# A nanobody against a DUF47 family protein

The nanobody covered a helical surface of its target, a DUF47 family protein from Thermoprotei. Charged and polar side chains made up much of this surface, with leucine, isoleucine, alanine and tyrosine among them.

Target sequence: MEREELSGVVKSIADRKLVEKYLEELRLLNEMMKSIYSVITRADDIDRNTLEQYIKSINTAKEEIELLKKDVLEYISKTSPTLYHREDWLRIATKIYNATDKAGGVIYRLEYILNKKWQIPTFIRQRLANLTDNVIKIINEFANAMRNMILGEKVYEKFKAIDMLEKEADQEYRSIIFTVLESNIATSSMLLLLNIAEMLEDISDIIAMARDDMHIILLNMP

Starting nanobody: QVQLQESGGGLVQPGGSLRLSCAASGLILDYYSMGWFRQAPGKEREFVAMIISYNGKTDYADSVKGRFTISRDNGKNTVYLQMDSLKPEDTAVYYCAASRFYDTDTLKESYVDSWGQGTQVTVSS

Computed backbone of the complex, before any changes:
Amino acid sequence: MEREELSGVVKSIADRKLVEKYLEELRLLNEMMKSIYSVITRADDIDRNTLEQYIKSINTAKEEIELLKKDVLEYISKTSPTLYHREDWLRIATKIYNATDKAGGVIYRLEYILNKKWQIPTFIRQRLANLTDNVIKIINEFANAMRNMILGEKVYEKFKAIDMLEKEADQEYRSIIFTVLESNIATSSMLLLLNIAEMLEDISDIIAMARDDMHIILLNMP
Amino acid sequence: QVQLQESGGGLVQPGGSLRLSCAASGLILDYYSMGWFRQAPGKEREFVAMIISYNGKTDYADSVKGRFTISRDNGKNTVYLQMDSLKPEDTAVYYCAASRFYDTDTLKESYVDSWGQGTQVTVSS
Repeated sequence: MEREELSGVVKSIADRKLVEKYLEELRLLNEMMKSIYSVITRADDIDRNTLEQYIKSINTAKEEIELLKKDVLEYISKTSPTLYHREDWLRIATKIYNATDKAGGVIYRLEYILNKKWQIPTFIRQRLANLTDNVIKIINEFANAMRNMILGEKVYEKFKAIDMLEKEADQEYRSIIFTVLESNIATSSMLLLLNIAEMLEDISDIIAMARDDMHIILLNMP
Repeated sequence: QVQLQESGGGLVQPGGSLRLSCAASGLILDYYSMGWFRQAPGKEREFVAMIISYNGKTDYADSVKGRFTISRDNGKNTVYLQMDSLKPEDTAVYYCAASRFYDTDTLKESYVDSWGQGTQVTVSS
């Protein structure tokens, strides 16, 4: 059923308010990821002050998401019984936070590499940028799926886009593994770069699983 | 607060060129998808072009592909629309638009967070 019933769109004020909180978290998460993309693409010649500005921006966004998470958990606990699908919404809240934590882990490792002035070969840097771009797109499609669900617009198109983008992210991650292993860089740098790539791919997986939770909510709407 | 200021509109003969600018304040361009929409008299506002600022990826309405080029200068917090080979059908008010999200590789009007005031482009036949 592609055409959703109008009653399903406007049945729960509680659902709409919760989605608004998630959309704000996802905007902030995407700001973190866009800043990570910029750090990666500029890694060869980013100056110290510019790097510190990106890191401060990322950390501020992470702190805001943490405050929103507390607000979301409080809202879920207080809004029974008017909130349907509480367990599924809670699973989504947890996954957005886990993705945020992974994004924080990515910039932490990038900061260490850049502060040590370790070089990231251009072909690795380009692939990490491509993977980060895929993660940004996946988060964007998930946010739009949530928006479309409360607007009564098509959601399954966005679910399909997430599937395709997740495949692309997995392919890019696998390519990074081989590219890094074939490079002539120090083992310590190699380990951090592989860790960064894995964490980026983890974010894409986490958001796809959150999409599955939203899919369950959509299938069970009256 | 986000403010978008368009400039560069005017009157031009068919086949001519114009360059529109959109100066943004109150936003960090890297976080936004920026676009141009246009509205001809008596018609609905329609998508023209979009640029995703962080990666530079662009998209265009079919009616302007090959003739229009969108670009950005993140350092100046400004987006540009270079319009070449202008036709009478391009006559419209052109609006700058900013959105934190986008639909696949385009910018839906419903996703727009902030609009400029618009600048008139007139292509006389």

Every structure and outcome here came from computed predictions, not from measurements. Residues are numbered sequentially along each chain, not by an antibody scheme. Each variant was made by editing the current lead, the best binder so far.

1. Y to N at position 31, Y to D at position 54 and F to D at position 101 rendered the binder far less sticky in the prediction. In the starting design, these rings, one from each CDR loop, had rested against target E31 and K34, Y37 and I136, and R27 and A143, respectively. The variant could not be placed reliably. Lost aromatic packing was a plausible cause, though no edit could be singled out.

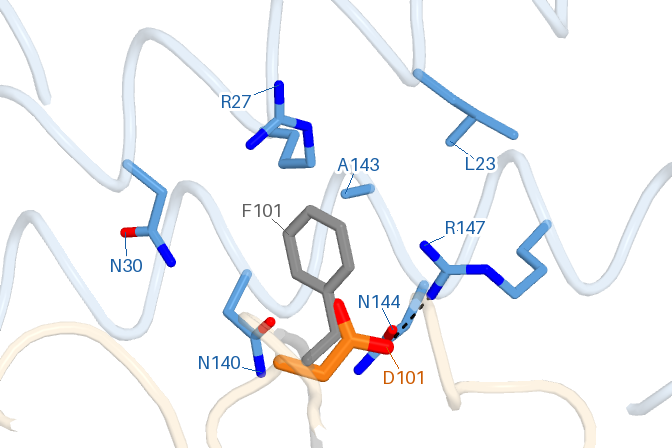
F to D at position 101 near target R27, N140 and A143, with the old side chain gray, the new one orange and target residues blue. In every panel, a dashed line is a polar contact in that particular model; the discussion ignores those that don't recur across predictions.

2. The variant with D to R at position 30 and N to Y at position 55 was set against the current lead, and its predicted binding was far inferior. Binder D30 had only grazed the target, whereas N55 had lain against target Y37 and hydrogen-bonded to D133. No dependable binding geometry emerged. Losing that bond, or bringing arginine near target K34, may have hurt.

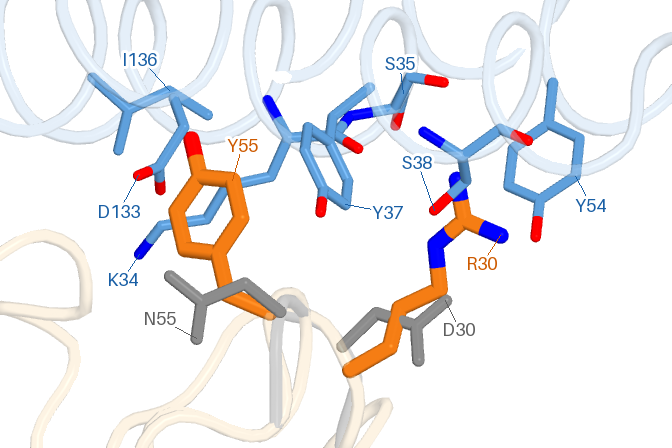
D to R at position 30 and N to Y at position 55, overlaid on the earlier pose near target K34, Y37 and D133.

3. Binding was modelled for R to D at position 100 with D to W at position 103, and the result was a large loss. Binder R100 had leaned on target R27 despite their like charges, and D103 had formed a salt bridge with target K158. The variant's placement was uncertain, but trading that bridge for a bulky ring may have contributed.

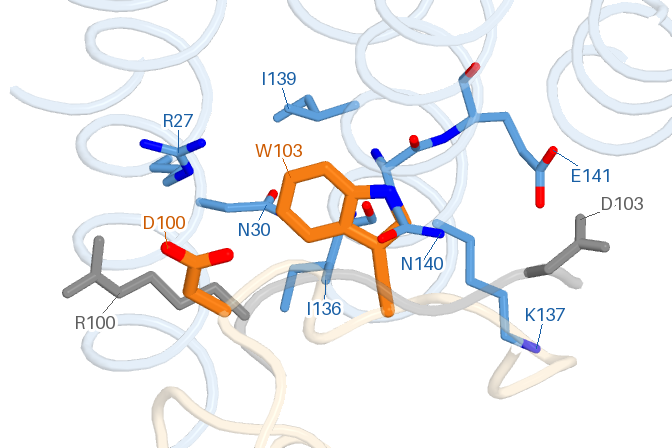
R to D at position 100 and D to W at position 103, overlaid on the earlier pose near target R27, K137 and E141.

4. Bearing R to F at position 100, the binder was predicted to bind more strongly, and it became the current lead. Arginine had held a positive charge beside target R27. Phenylalanine kept the contact with R27 and extended it to target N30 and E31, although a backbone hydrogen bond to K34 disappeared. Relieved repulsion and broader packing probably explained the gain.

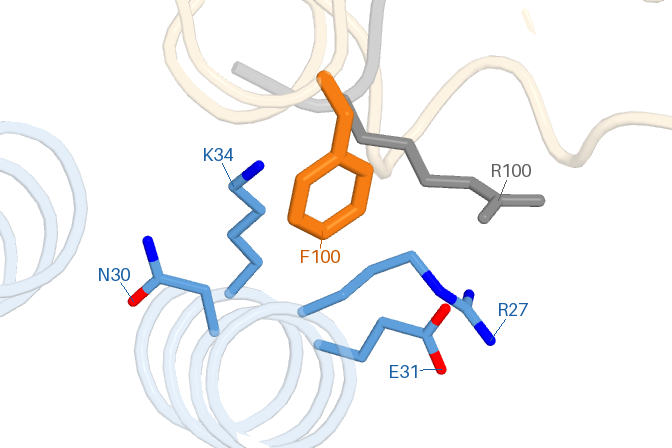
R to F at position 100, with target R27, N30, E31 and K34.

5. Y to F at position 31 and D to F at position 103 made the modelled binder less sticky. Binder F31 stayed against target E31 and K34 but lacked the hydroxyl that had bonded to S57. F103 settled against target K137, N140 and E141, giving up the salt bridge to K158. The new packing apparently did not repay the lost polar contacts.

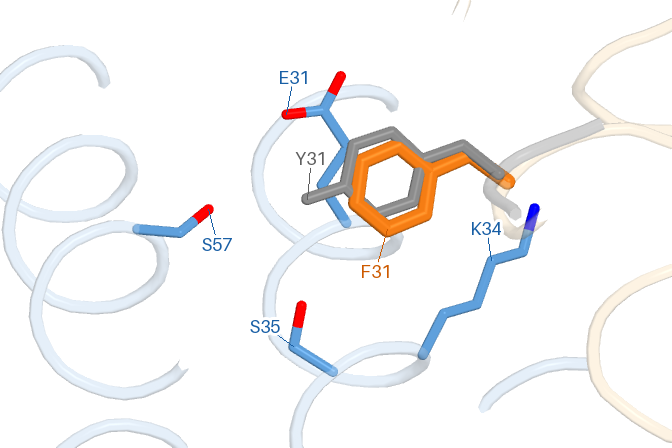
Y to F at position 31, with target E31, K34, S35 and S57.

6. Set against the current lead, Y to D at position 54 was far inferior in predicted binding. The tyrosine had nestled among target K34, Y37, D133 and I136, hydrogen-bonding to D133. The variant had no trustworthy placement, but this lone edit showed that the position mattered. Aspartate presumably filled too little space and brought a negative charge toward target D133.

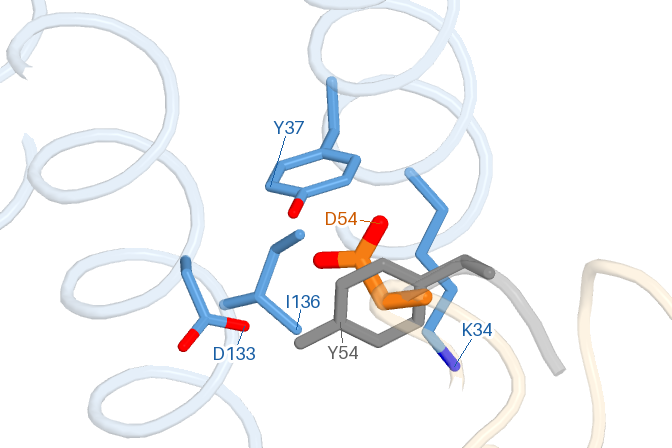
Y to D at position 54, overlaid on the earlier pose near target K34, Y37, D133 and I136.

7. For Y to Q at position 54 with F to R at position 101, the computed result was a large loss of binding. The edits removed the rings touching target Y37 and I136 and target L26, R27 and A143, and left no reliable picture of new contacts. Flexible polar side chains probably suited these partly nonpolar patches poorly.

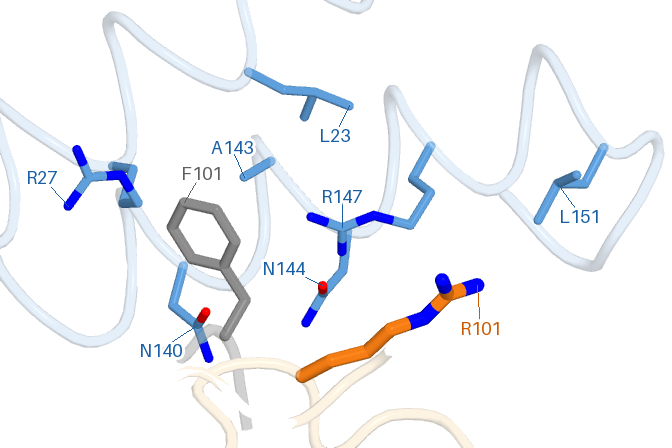
F to R at position 101, with target R27, A143 and R147.

8. Carrying Y to F at position 31, S to A at position 99 and F to H at position 100, the binder was expected to bind more strongly, and all three edits were kept. Binder H100 still lay against target R27 and E31, added a hydrogen bond to E31 and restored the backbone bond to K34. F31 lost the bond to target S57, and position 99 made no lasting contact before or after. Elsewhere, binder K108 gained a salt bridge with target E153. A ring able to hydrogen-bond offered an attractive explanation, but its effect was not isolated.

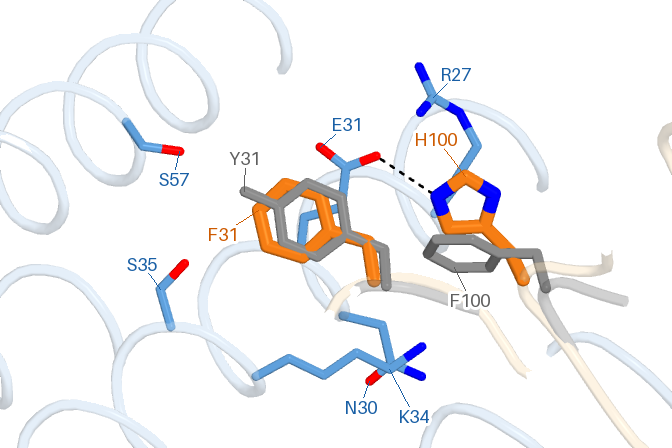
F to H at position 100 and Y to F at position 31, with target R27, E31, K34 and S57.

9. F to T at position 101 left the binder less sticky in the prediction. Phenylalanine had spanned target L26, R27, N140 and A143. The smaller threonine touched N144 and hydrogen-bonded to N140 and N144, while binder H100 lost its backbone bond to target K34. Nonpolar coverage seemed to be worth more here than added hydrogen bonds.

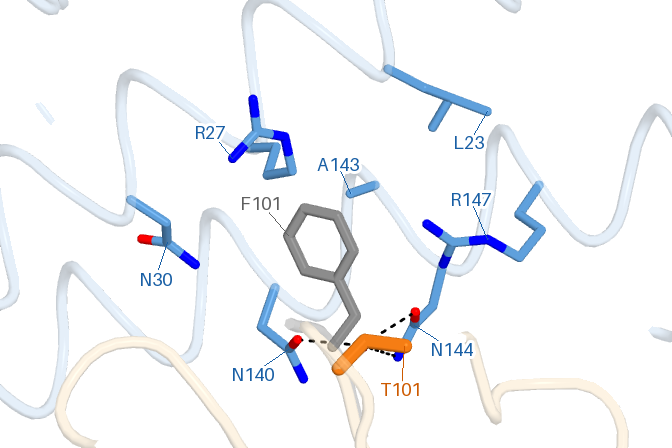
F to T at position 101, with target R27, N140, A143 and N144.

10. The variant with S to A at position 33 and K to I at position 108 was compared with the current lead, proved superior in predicted binding and replaced it. Neither new side chain touched the target consistently. The salt bridge from binder K108 to target E153 vanished, as did the backbone bond from binder H100 to target K34. The contacts did not explain this gain.

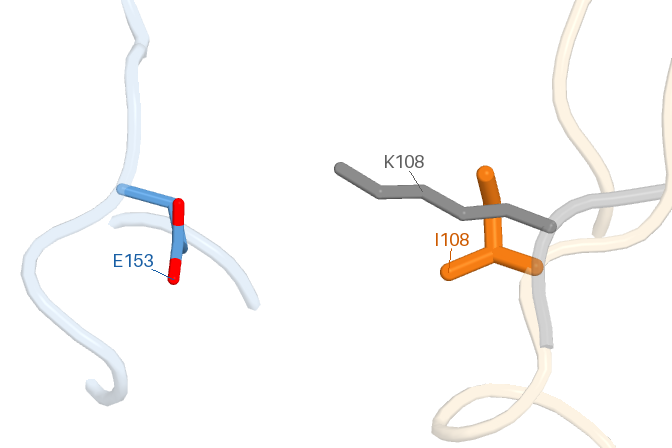
K to I at position 108, with target E153.

11. Binding was computed for H to E at position 100, F to H at position 101 and D to E at position 103, and the result was rough parity, so the current lead stayed. Binder E100 formed a salt bridge with target R27 but approached the like-charged E31. H101 shifted to hydrogen-bond with target N144 and R147, and E103 preserved the bridge to K158. Binder D30 and Y102 gained hydrogen bonds, while Y102 and Y111 lost packing. The changes may have offset one another.

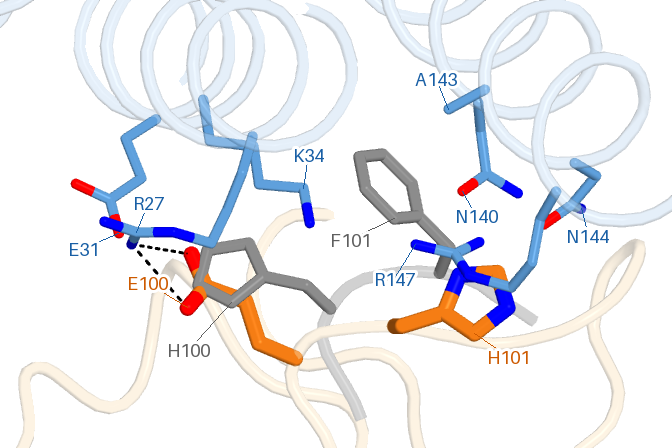
F to H at position 101 and H to E at position 100, with target R27, E31, N144 and R147.

12. With F to N at position 31 and F to Q at position 101, the binder was predicted to bind far less strongly. Binder N31 no longer packed against target K34. Q101 hydrogen-bonded to target N144, R147 and the A143 backbone but left L26 and R27, and binder H100 lost its hold on target E31. Polar bonds again appeared a poor exchange for ring packing.

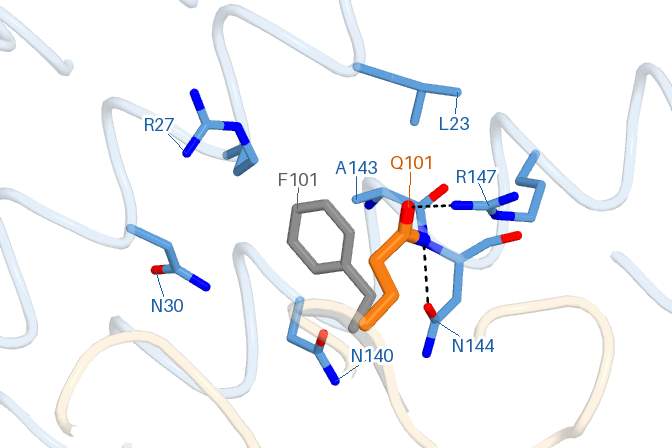
F to Q at position 101, with target R27, A143, N144 and R147.

13. F to Y at position 31, F to Y at position 101 and D to L at position 103 lowered the binder's predicted stickiness. Binder Y31 bonded to target S35 and S57, while Y101 bonded to the target backbone at L23 and R27 but lost contact with L26 and N140. L103 merely brushed target K158, and H100 stopped packing against target E31. The missing salt bridge was one plausible cause.

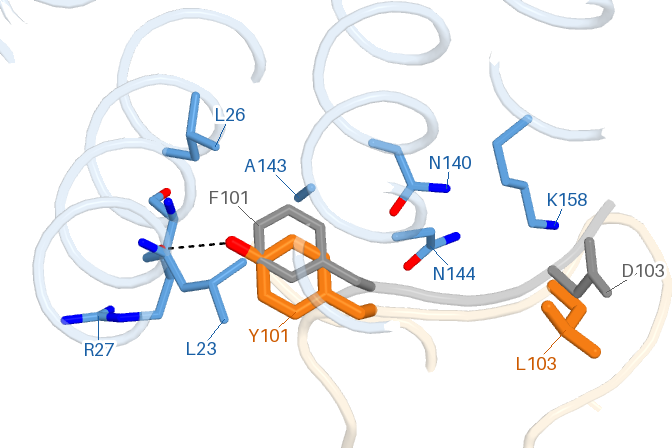
F to Y at position 101 and D to L at position 103, with target L23, R27, A143 and K158.

14. Set against the current lead, F to Y at position 31 alone was about equal in predicted binding and was not adopted. Tyrosine gained hydrogen bonds to target S35 and S57 and gave up packing against K34. Either ring served, suggesting that the accompanying edits had driven the outcomes of variants 5, 8 and 13.

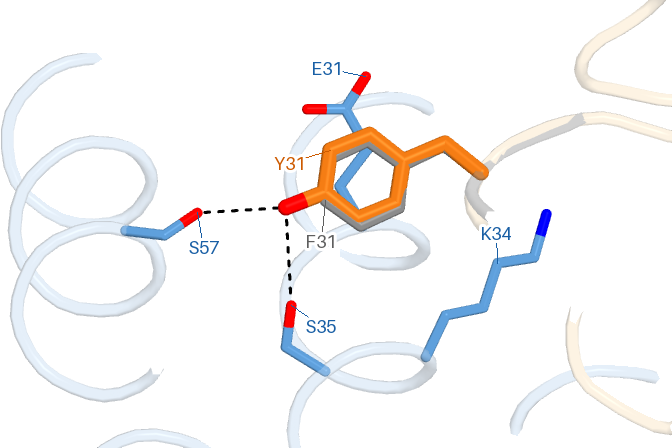
F to Y at position 31, with target E31, K34, S35 and S57.

15. Binding was modelled for Y to Q at position 54 with F to Y at position 101, and the result was a large loss. Binder Y54 had engaged target Y37, D133 and I136, and F101 had covered target L26 and A143, but the variant could not be positioned with confidence. Variant 6 made the lost ring at position 54 a likely contributor.

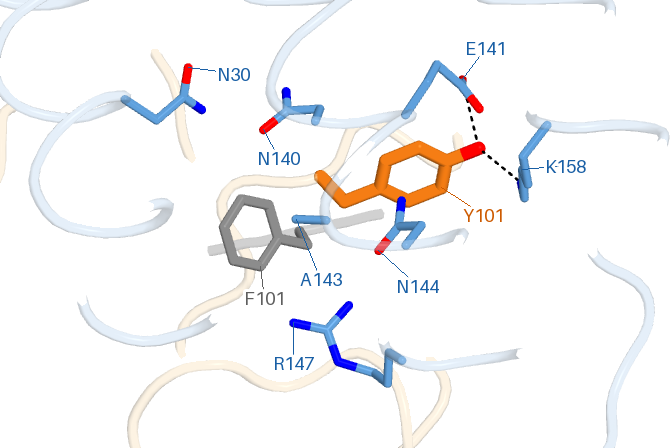
F to Y at position 101, with target N140, A143, N144 and R147.

16. Bearing Y to L at position 54, N to I at position 55 and D to I at position 103, the binder was expected to bind less strongly. Binder L54 and I55 still touched target Y37, but neither could hydrogen-bond to D133, and I103 could not form the bridge to K158. Contacts also shifted around binder Y102 and Y111. Purely nonpolar side chains seemed a poor match for these charged partners.

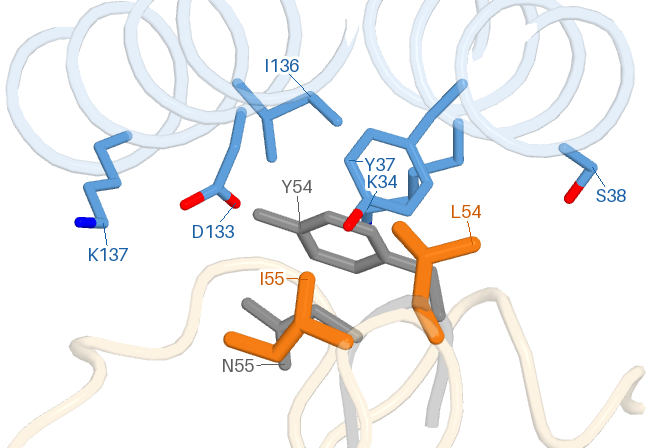
Y to L at position 54 and N to I at position 55, with target K34, Y37, D133 and I136.

17. Y to F at position 111 left the modelled binder about as sticky as before, and the edit was not kept. Phenylalanine stayed against target R147 but lost the contact with N144 and the hydrogen bond to N148. The tyrosine hydroxyl therefore appeared to contribute little.

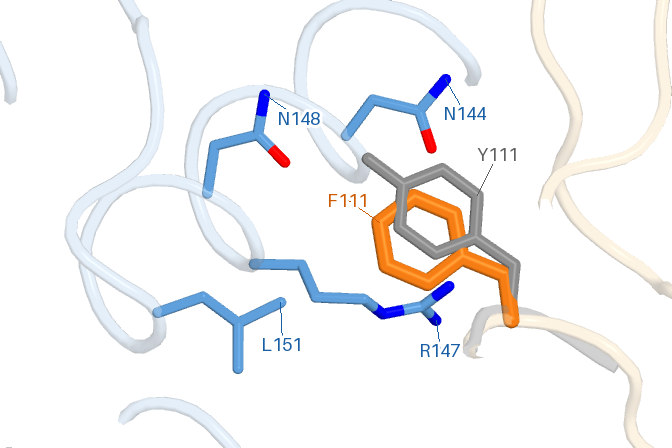
Y to F at position 111, with target N144, R147 and N148.

The best design overall was variant 10, whose predicted binding was far better than the starting design's. It carried Y to F at position 31, S to A at positions 33 and 99, R to H at position 100 and K to I at position 108.

Final nanobody: QVQLQESGGGLVQPGGSLRLSCAASGLILDFYAMGWFRQAPGKEREFVAMIISYNGKTDYADSVKGRFTISRDNGKNTVYLQMDSLKPEDTAVYYCAAAHFYDTDTLIESYVDSWGQGTQVTVSS

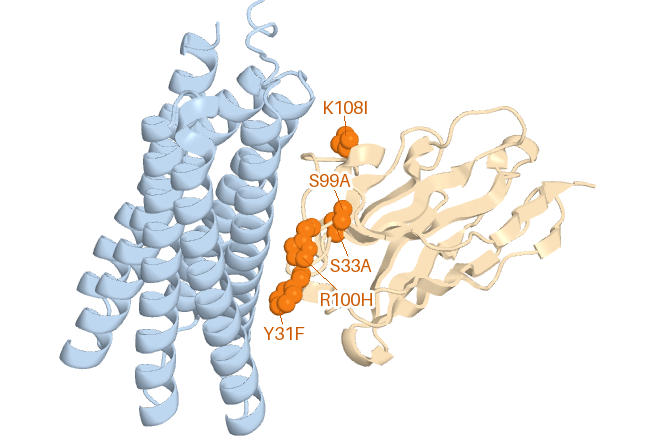
The final complex, with the target pale blue, the binder pale orange and side chains that differ from the start as orange spheres.

Against this target, the predictions favored aromatic rings supported by well-placed polar partners. Binder Y54 and F101 had the clearest support: tyrosine to cover target Y37 and I136 and bond to D133, and phenylalanine to span target L26, R27, N140 and A143. Position 100 favored an uncharged ring over arginine, with histidine also able to bond to target E31. Position 103 appeared to need an acid for target K158, and position 55 a hydrogen-bonding partner for target D133, though neither was edited alone. Positions 31 and 111 accepted phenylalanine or tyrosine, and the unedited Y102 supplied backbone bonds to target N140 and N144.

The predictions argued against removing the ring at position 54, putting a polar, nonaromatic side chain at 101, holding a positive charge beside target R27, or trading the acid at 103 for a hydrophobic residue. Extra hydrogen bonds alone did not reliably improve predicted binding.